Scientist: The target is a RelE/ParE family toxin from Pedobacter glucosidilyticus, possibly one domain of it, and the binder is an 87-residue minibinder.
Target sequence: MVQRKLRLKVLPTAISDLKEIASYIAINSPKYAKIEVDRIIAFLRKIPTHPLKGKSFFYKNIEAHQLIFKHYLIIYKIDDGFIIILTIHHTARLIANHPNLDDNA
Starting binder sequence: DRRRALIGFYFAVLRLLPPPDDDEESREAYVMAFRALSDYLAETGDEENAGELREALRRARGRPGFYRRLRRERRRAERRYRRRARR

Folding the sequences together gives this model.
Amino acid sequence: MVQRKLRLKVLPTAISDLKEIASYIAINSPKYAKIEVDRIIAFLRKIPTHPLKGKSFFYKNIEAHQLIFKHYLIIYKIDDGFIIILTIHHTARLIANHPNLDDNA
Amino acid sequence: DRRRALIGFYFAVLRLLPPPDDDEESREAYVMAFRALSDYLAETGDEENAGELREALRRARGRPGFYRRLRRERRRAERRYRRRARR
Repeated sequence: MVQRKLRLKVLPTAISDLKEIASYIAINSPKYAKIEVDRIIAFLRKIPTHPLKGKSFFYKNIEAHQLIFKHYLIIYKIDDGFIIILTIHHTARLIANHPNLDDNA
Repeated sequence: DRRRALIGFYFAVLRLLPPPDDDEESREAYVMAFRALSDYLAETGDEENAGELREALRRARGRPGFYRRLRRERRRAERRYRRRARR
């Protein structure tokens, strides 16, 4: 359900996070890096349509929201008509560091 | 290759980023992404696009219409880049 449009604001730290994700994938597949980044960005553009879908939590006394899209944890806050993307975490690095991961055996 | 993936990344980011307000963080994010794009274009041999984006950034610094000028030049560069990448 679309009720109103908030504006999307992406902080430099979140852009750096996205760059790291793209760089990680591009090691083995530059083609898939492009596809995956396009999908993440398309997902970010949808957040303002349903701003309260993200699970709320507190970080340093600031209310924030988290959404999971595929293997990415997206942290954002809502402030004065903006959806502010704070960080994006790629969980596959944590999985890749675990010795039992099948796709790295 | 990885640099070509990052060129696509920064084109996508610049399409995503809203017009920067007078807020310094928004302007810094936009300038950072725009400069990174021009640097990667240069590193992969696309000197025309790299040069035009660098000149656009230089001319736009601190002026009204900053975002619209950069957006126009980014769109032109993206069209040229996609035509060349297909070949």
How does the starting design sit?

Colleague: First, a caution: every binding effect discussed here is a computational prediction, as are the structures, and none has been measured in an experiment. In the model, the binder's helix 1 does most of the work. Its F9 nestles among the target's I15, L18, K19, A22 and V37, with V13 also on I15. L16 reaches the target's L8, V10, I41 and R45, and L17 covers V10 and I15. In the loop that follows, the binder's P18 lies on L8 and K9, and D23 forms a salt bridge with K9. From helix 2, A29 meets P12 and M32 meets I15. The binder's R15 sits near the target's R45, which carries the same charge.

Scientist: The first round makes two changes, G8→H in helix 1 and Y40→A in helix 2. How does the pair do?

Colleague: It ranks far higher than the starting design, so both changes are carried forward as the current lead. G8 had no lasting contact; H8 lies against the target's K34 and hydrogen-bonds to D38. Y40 only grazed K19, and A40 touches nothing. The binder's A5 also gains K34. A polar, aromatic histidine plausibly suits this polar patch, but the round can't separate the two changes.

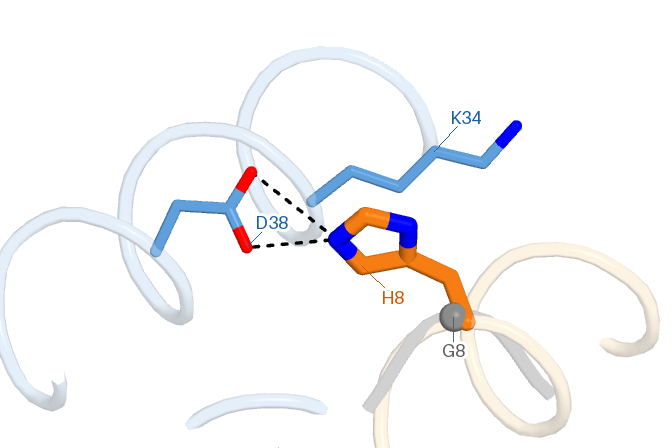
G8→H with the target's K34 and D38; the old side chain is gray, the new one orange and the target blue. Each close-up shows one of several predicted models, with close polar atoms joined by dashes; the discussion ignores those that don't recur across predictions.

Scientist: On that lead, what about L17→M in helix 1 plus E28→Q in helix 2?

Colleague: The pair is disfavored by the calculation, and the lead stays. L17 touched the target's V10 and I15, whereas M17 keeps only I15. E28 loses its faint touch on P12 as Q28, and the binder's M32 lets go of I15. The poorer result fits this thinner greasy contact, though neither change can be blamed alone.

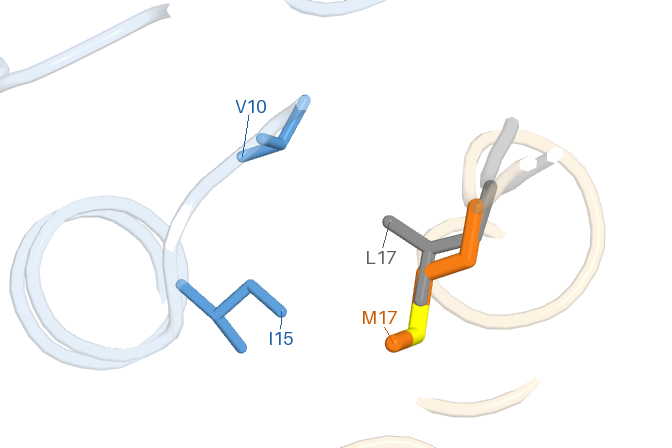
L17→M with the target's V10 and I15.

Scientist: Now A29→V, a slightly larger side chain in helix 2.

Colleague: That is a poorer predicted binder, so A29 stays. V29 still rests on the target's P12, as A29 did. Elsewhere, R15 gains a salt bridge with D38 and L16 reaches L44, but A5 loses K34 and L17 loses I15. Perhaps the extra bulk disturbs a close fit.

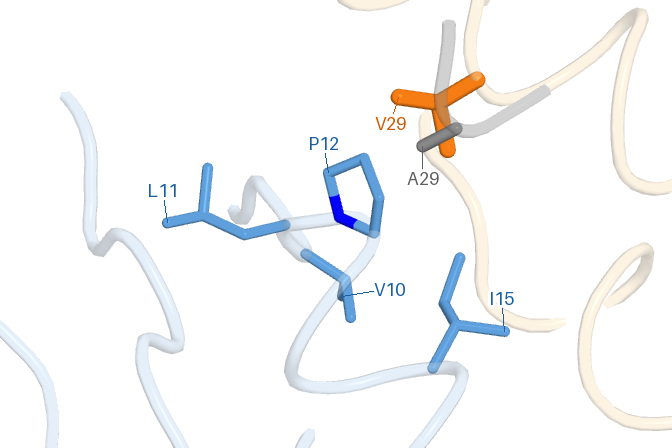
A29→V with the target's V10, L11, P12 and I15.

Scientist: R4→I swaps a charged residue in helix 1 for a greasy one. What happens?

Colleague: It ranks far lower and is dropped. R4 only brushed the target's K34, and I4 touches nothing. A5 also loses K34, and H8 loses its hydrogen bond to D38. Those losses fit the drop, but why this swap causes them isn't clear: removing a positive charge near a lysine might have been expected to help.

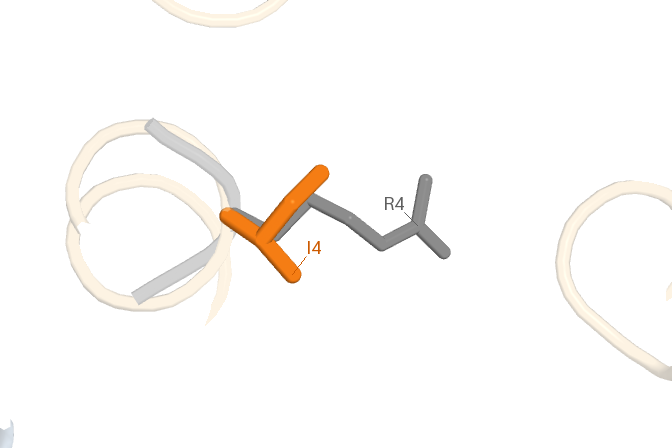
R4→I, with the old binder laid onto the new pose; no target residue is close enough to be drawn.

Scientist: Y10→F, also in helix 1, removes just a hydroxyl. Does that matter?

Colleague: It is computed to be strongly unfavorable, so Y10 remains. The contacts explain little: F10 actually sits more firmly on the target's K19 than Y10 did, and F9 gains A22, while A5 loses K34. The hydroxyl's polarity may matter in a way the contact list doesn't show.

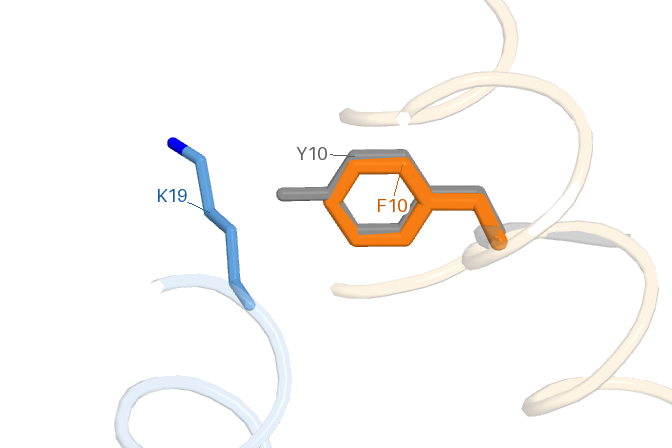
Y10→F with the target's K19.

Scientist: And A5→F, a big aromatic ring in place of a methyl group?

Colleague: It comes out level with the current lead, so it isn't adopted. A5 sat on the target's P30 and K34. F5 spreads over A22, A26, A33, K34 and V37, but the binder's R2 loses A26. The larger greasy surface may simply be offset by what is displaced.

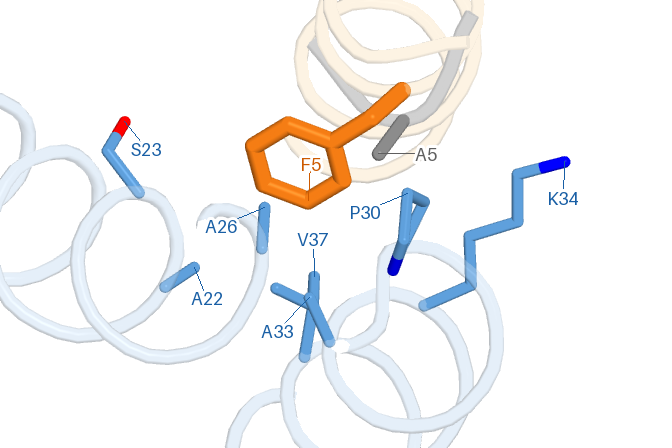
A5→F with the target's A22, S23, A26, P30, A33, K34 and V37.

Scientist: In the loop after helix 1, P18→E trades a proline for an acid.

Colleague: This one is favored by the calculation and joins the current lead. The contacts don't account for it easily. P18 grazed the target's L8, and E18 touches nothing. D21 gains F82, yet L16 loses L8, L17 loses V10 and M32 loses I15. A negative charge may suit the neighborhood of the target's basic R7 and K9, though E18 forms no salt bridge.

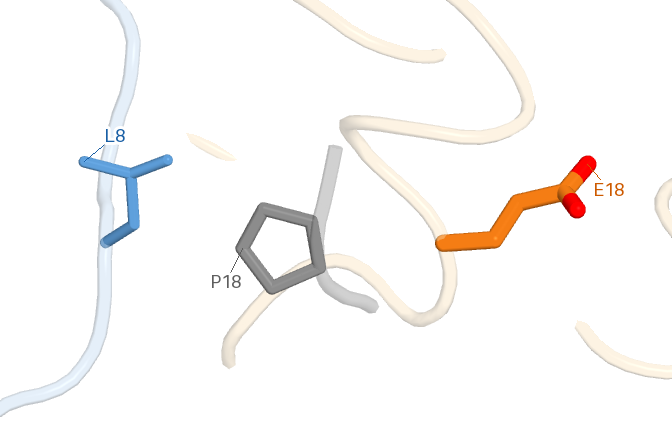
P18→E with the target's L8.

Scientist: R15→E would replace the like charge near R45 with an opposite one. Does it pay?

Colleague: The calculation sees no real difference, so R15 stays. R15 had only a marginal touch on the target's R45. E15 bonds to R45, but through its own backbone rather than its acidic side chain, and A29 loses P12. That may be why the better-matched charge brings no visible gain.

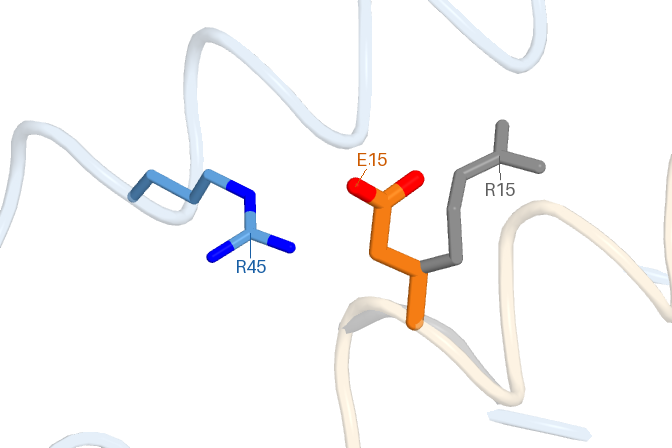
R15→E with the target's R45.

Scientist: Back to helix 2, with A29→R this time.

Colleague: It ranks far lower, despite a longer list of contacts. A29 rested on the target's P12; R29 covers L11, P12 and I15, and its side chain hydrogen-bonds to the backbone of V10. R2 also gains I27, and D21 gains a salt bridge with K9. Crowding a large charged group against greasy residues probably costs more than those contacts return. The current lead keeps A29.

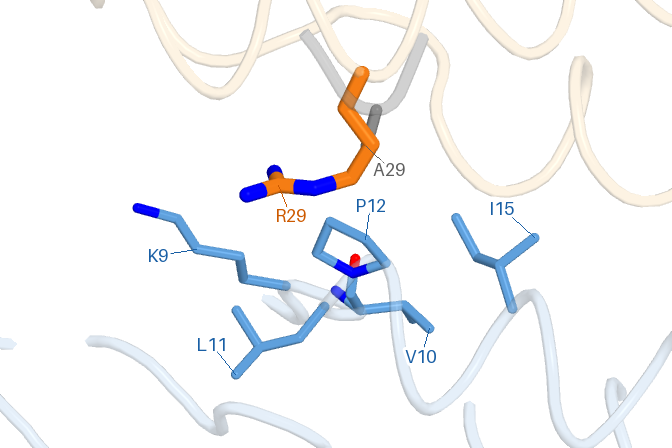
A29→R with the target's K9, V10, L11, P12 and I15.

Scientist: A36→G, further along helix 2?

Colleague: It is a better predicted binder, and G36 is carried forward. Neither A36 nor G36 touches the target, so any benefit is indirect. L17 regains V10, M32 regains I15 and E28 now rests on P12. Why glycine, which usually loosens a helix, should allow this is not something the contacts reveal.

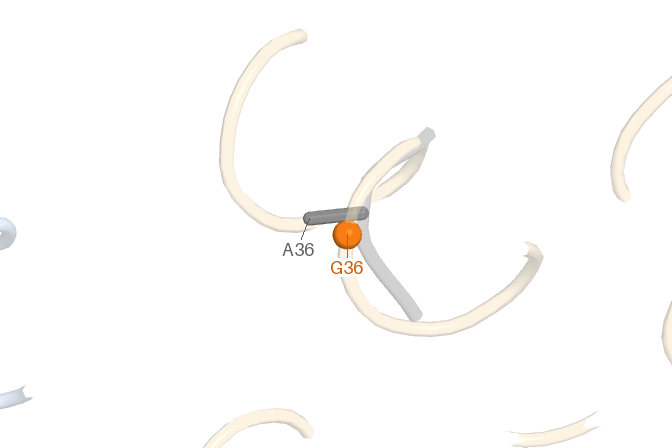
A36→G; no target residue is close enough to be drawn.

Scientist: Next, D21→E in the loop plus E28→A in helix 2.

Colleague: The pair ranks about even with the current lead and is not kept. D21 had a salt bridge with the target's R7 and lay on F82; E21 keeps both and adds K9. E28 had rested on P12, and A28 loses that. A gain at one site may be cancelling a loss at the other, but the pair can't prove it.

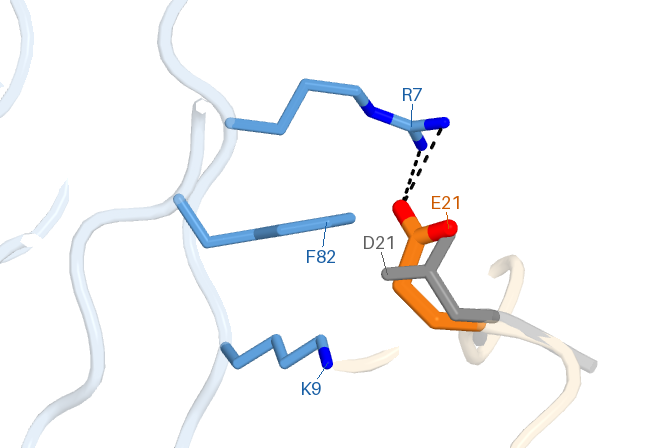
D21→E with the target's R7, K9 and F82.

Scientist: S26→D adds another acid, at the start of helix 2. Any use?

Colleague: No clear change, so S26 stays. S26 skimmed the target's K9, and D26 forms a salt bridge with it. But D23 switches its own bridge from K9 to R7, while D21 loses both R7 and F82. The acids seem to be sharing the same few basic partners.

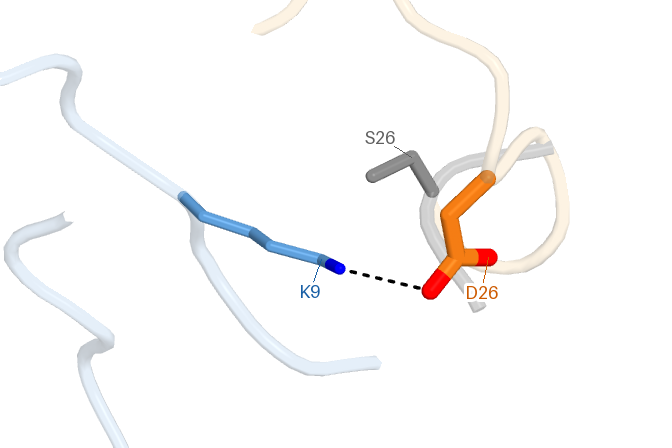
S26→D with the target's K9.

Scientist: V13→R puts a long charged side chain in the middle of helix 1.

Colleague: It is strongly disfavored by the calculation, and V13 stays. V13 lay on the target's I15; with R13 the model no longer settles on a dependable placement, so there are no new contacts to read. A charge facing a greasy residue is a likely cause.

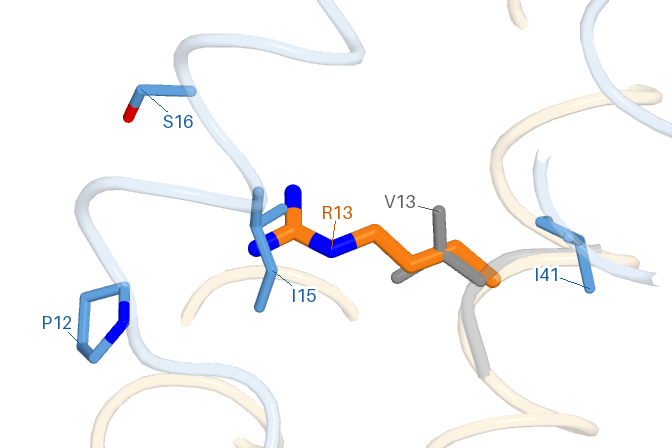
V13→R, laid onto the earlier design's pose, with the target's P12, I15, S16 and I41.

Scientist: What about F9→L plus V13→D, both in helix 1?

Colleague: Together they rank far lower and are rejected. F9 had covered the target's L18, K19 and V37, and V13 had covered I15; the variant again has no reliable placement. V13→R already suggested that charge is unwelcome at 13, so D13 could be much of the problem. What L9 contributes remains unknown.

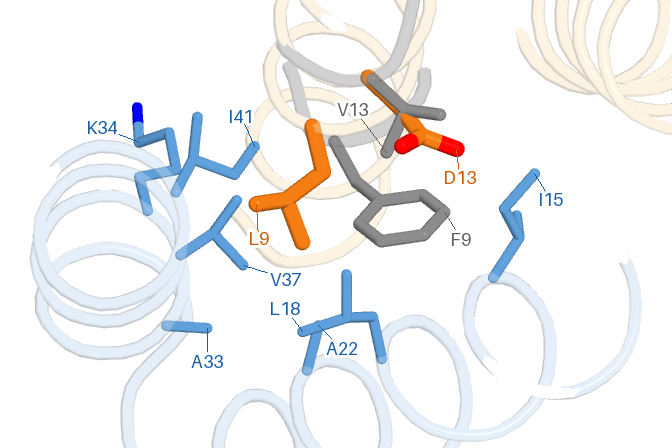
F9→L and V13→D, laid onto the earlier design's pose, with the target's I15, L18, A22, A33, K34, V37 and I41.

Scientist: Y10→V removes the whole ring, not just the hydroxyl.

Colleague: That is computed to be highly unfavorable too, and Y10 stays. Y10 rested on the target's K19; with V10 in the binder, the modelled placement becomes unreliable. Since F10 also did badly, a ring alone seems not to be enough here.

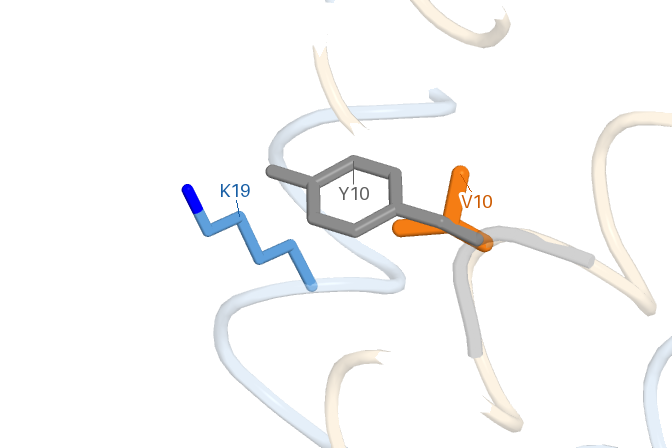
Y10→V with the target's K19.

Scientist: F9→Y plus L16→K keeps a ring at 9 but puts a charge at 16.

Colleague: The combination ranks lower and is not adopted. Y9 does well on paper: it keeps the target's L18, K19 and V37, adds A22, and its side chain hydrogen-bonds to the backbone of I15 and K19. L16 had touched L8, I41 and R45; K16 keeps I41 and bonds to R45 through its own backbone. R2, L17 and P20 pick up I27, I41 and R7, but V13 and L17 both lose I15, and H8 loses its bond to the backbone of K34. Swapping a greasy side chain for a charged one at 16 may be the cost, though the pair can't settle it.

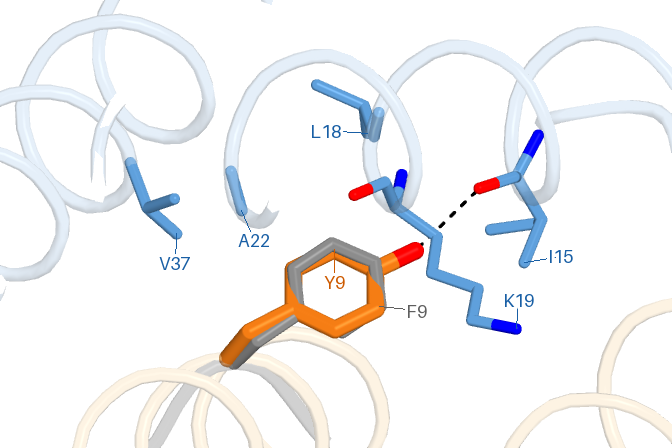
F9→Y with the target's I15, L18, K19, A22 and V37.

Scientist: And A12→R, in helix 1 near the target's acidic D38?

Colleague: It lands level with the current lead, so A12 stays. A12 had slight contact with the target's V37, D38 and I41. R12 lies on D38 and I41 and forms a salt bridge with D38, as opposite charges should, but H8 loses its bond to the backbone of K34. The two effects may balance.

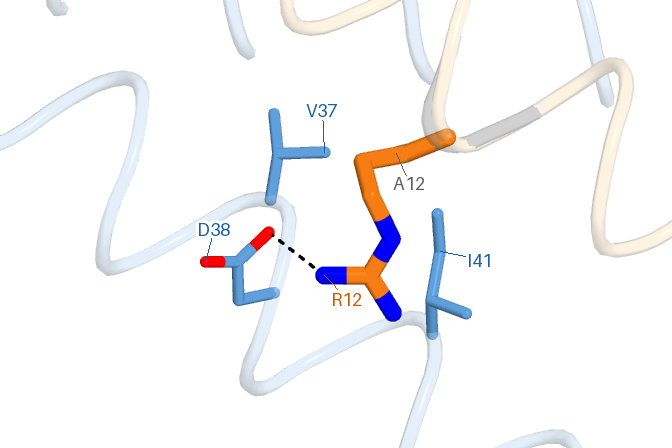
A12→R with the target's V37, D38 and I41.

Scientist: Which design is the overall best?

Colleague: The current lead, which carries G8→H, Y40→A, P18→E and A36→G. It ranks far higher than the starting design, and its modelled interface is confident.
Final binder sequence: DRRRALIHFYFAVLRLLEPPDDDEESREAYVMAFRGLSDALAETGDEENAGELREALRRARGRPGFYRRLRRERRRAERRYRRRARR

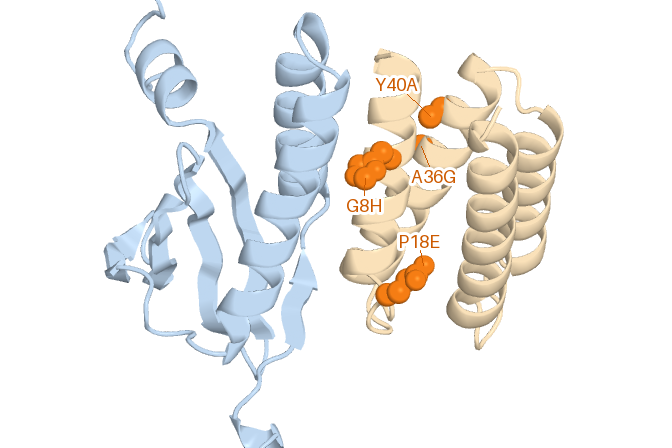
The whole final complex, with the target pale blue, the binder pale orange and the side chains that differ from the start as orange spheres.

Scientist: So what does this target want from a binder?

Colleague: The predictions favor a greasy face on helix 1, set against the target's I15, L18, V37 and I41. V13 should stay uncharged. F9, L16 and L17 look best left alone, but they were only changed in pairs, so that advice is less certain. Y10 appears to need both its ring and its hydroxyl, and R4 is worth keeping even though the contacts don't fully say why.

On helix 2, position 29 calls for a small side chain against P12: both valine and arginine rank lower. M32 adds greasy contact with P12 and I15.

Around the target's basic R7 and K9, acids at D21 and D23 fit well, but a further acid at 26 brings no clear gain. H8 suits K34 and D38, with the caveat that it arrived together with Y40→A. Positions 5, 12 and 15 tolerate the larger or recharged side chains tried there without a visible benefit. E18 and G36 are favored, though not for reasons the contacts make plain.

The main things to avoid are charge against the greasy center and bulk at 29. A longer contact list is no guarantee either: A29→R gained contacts and still ranked far lower.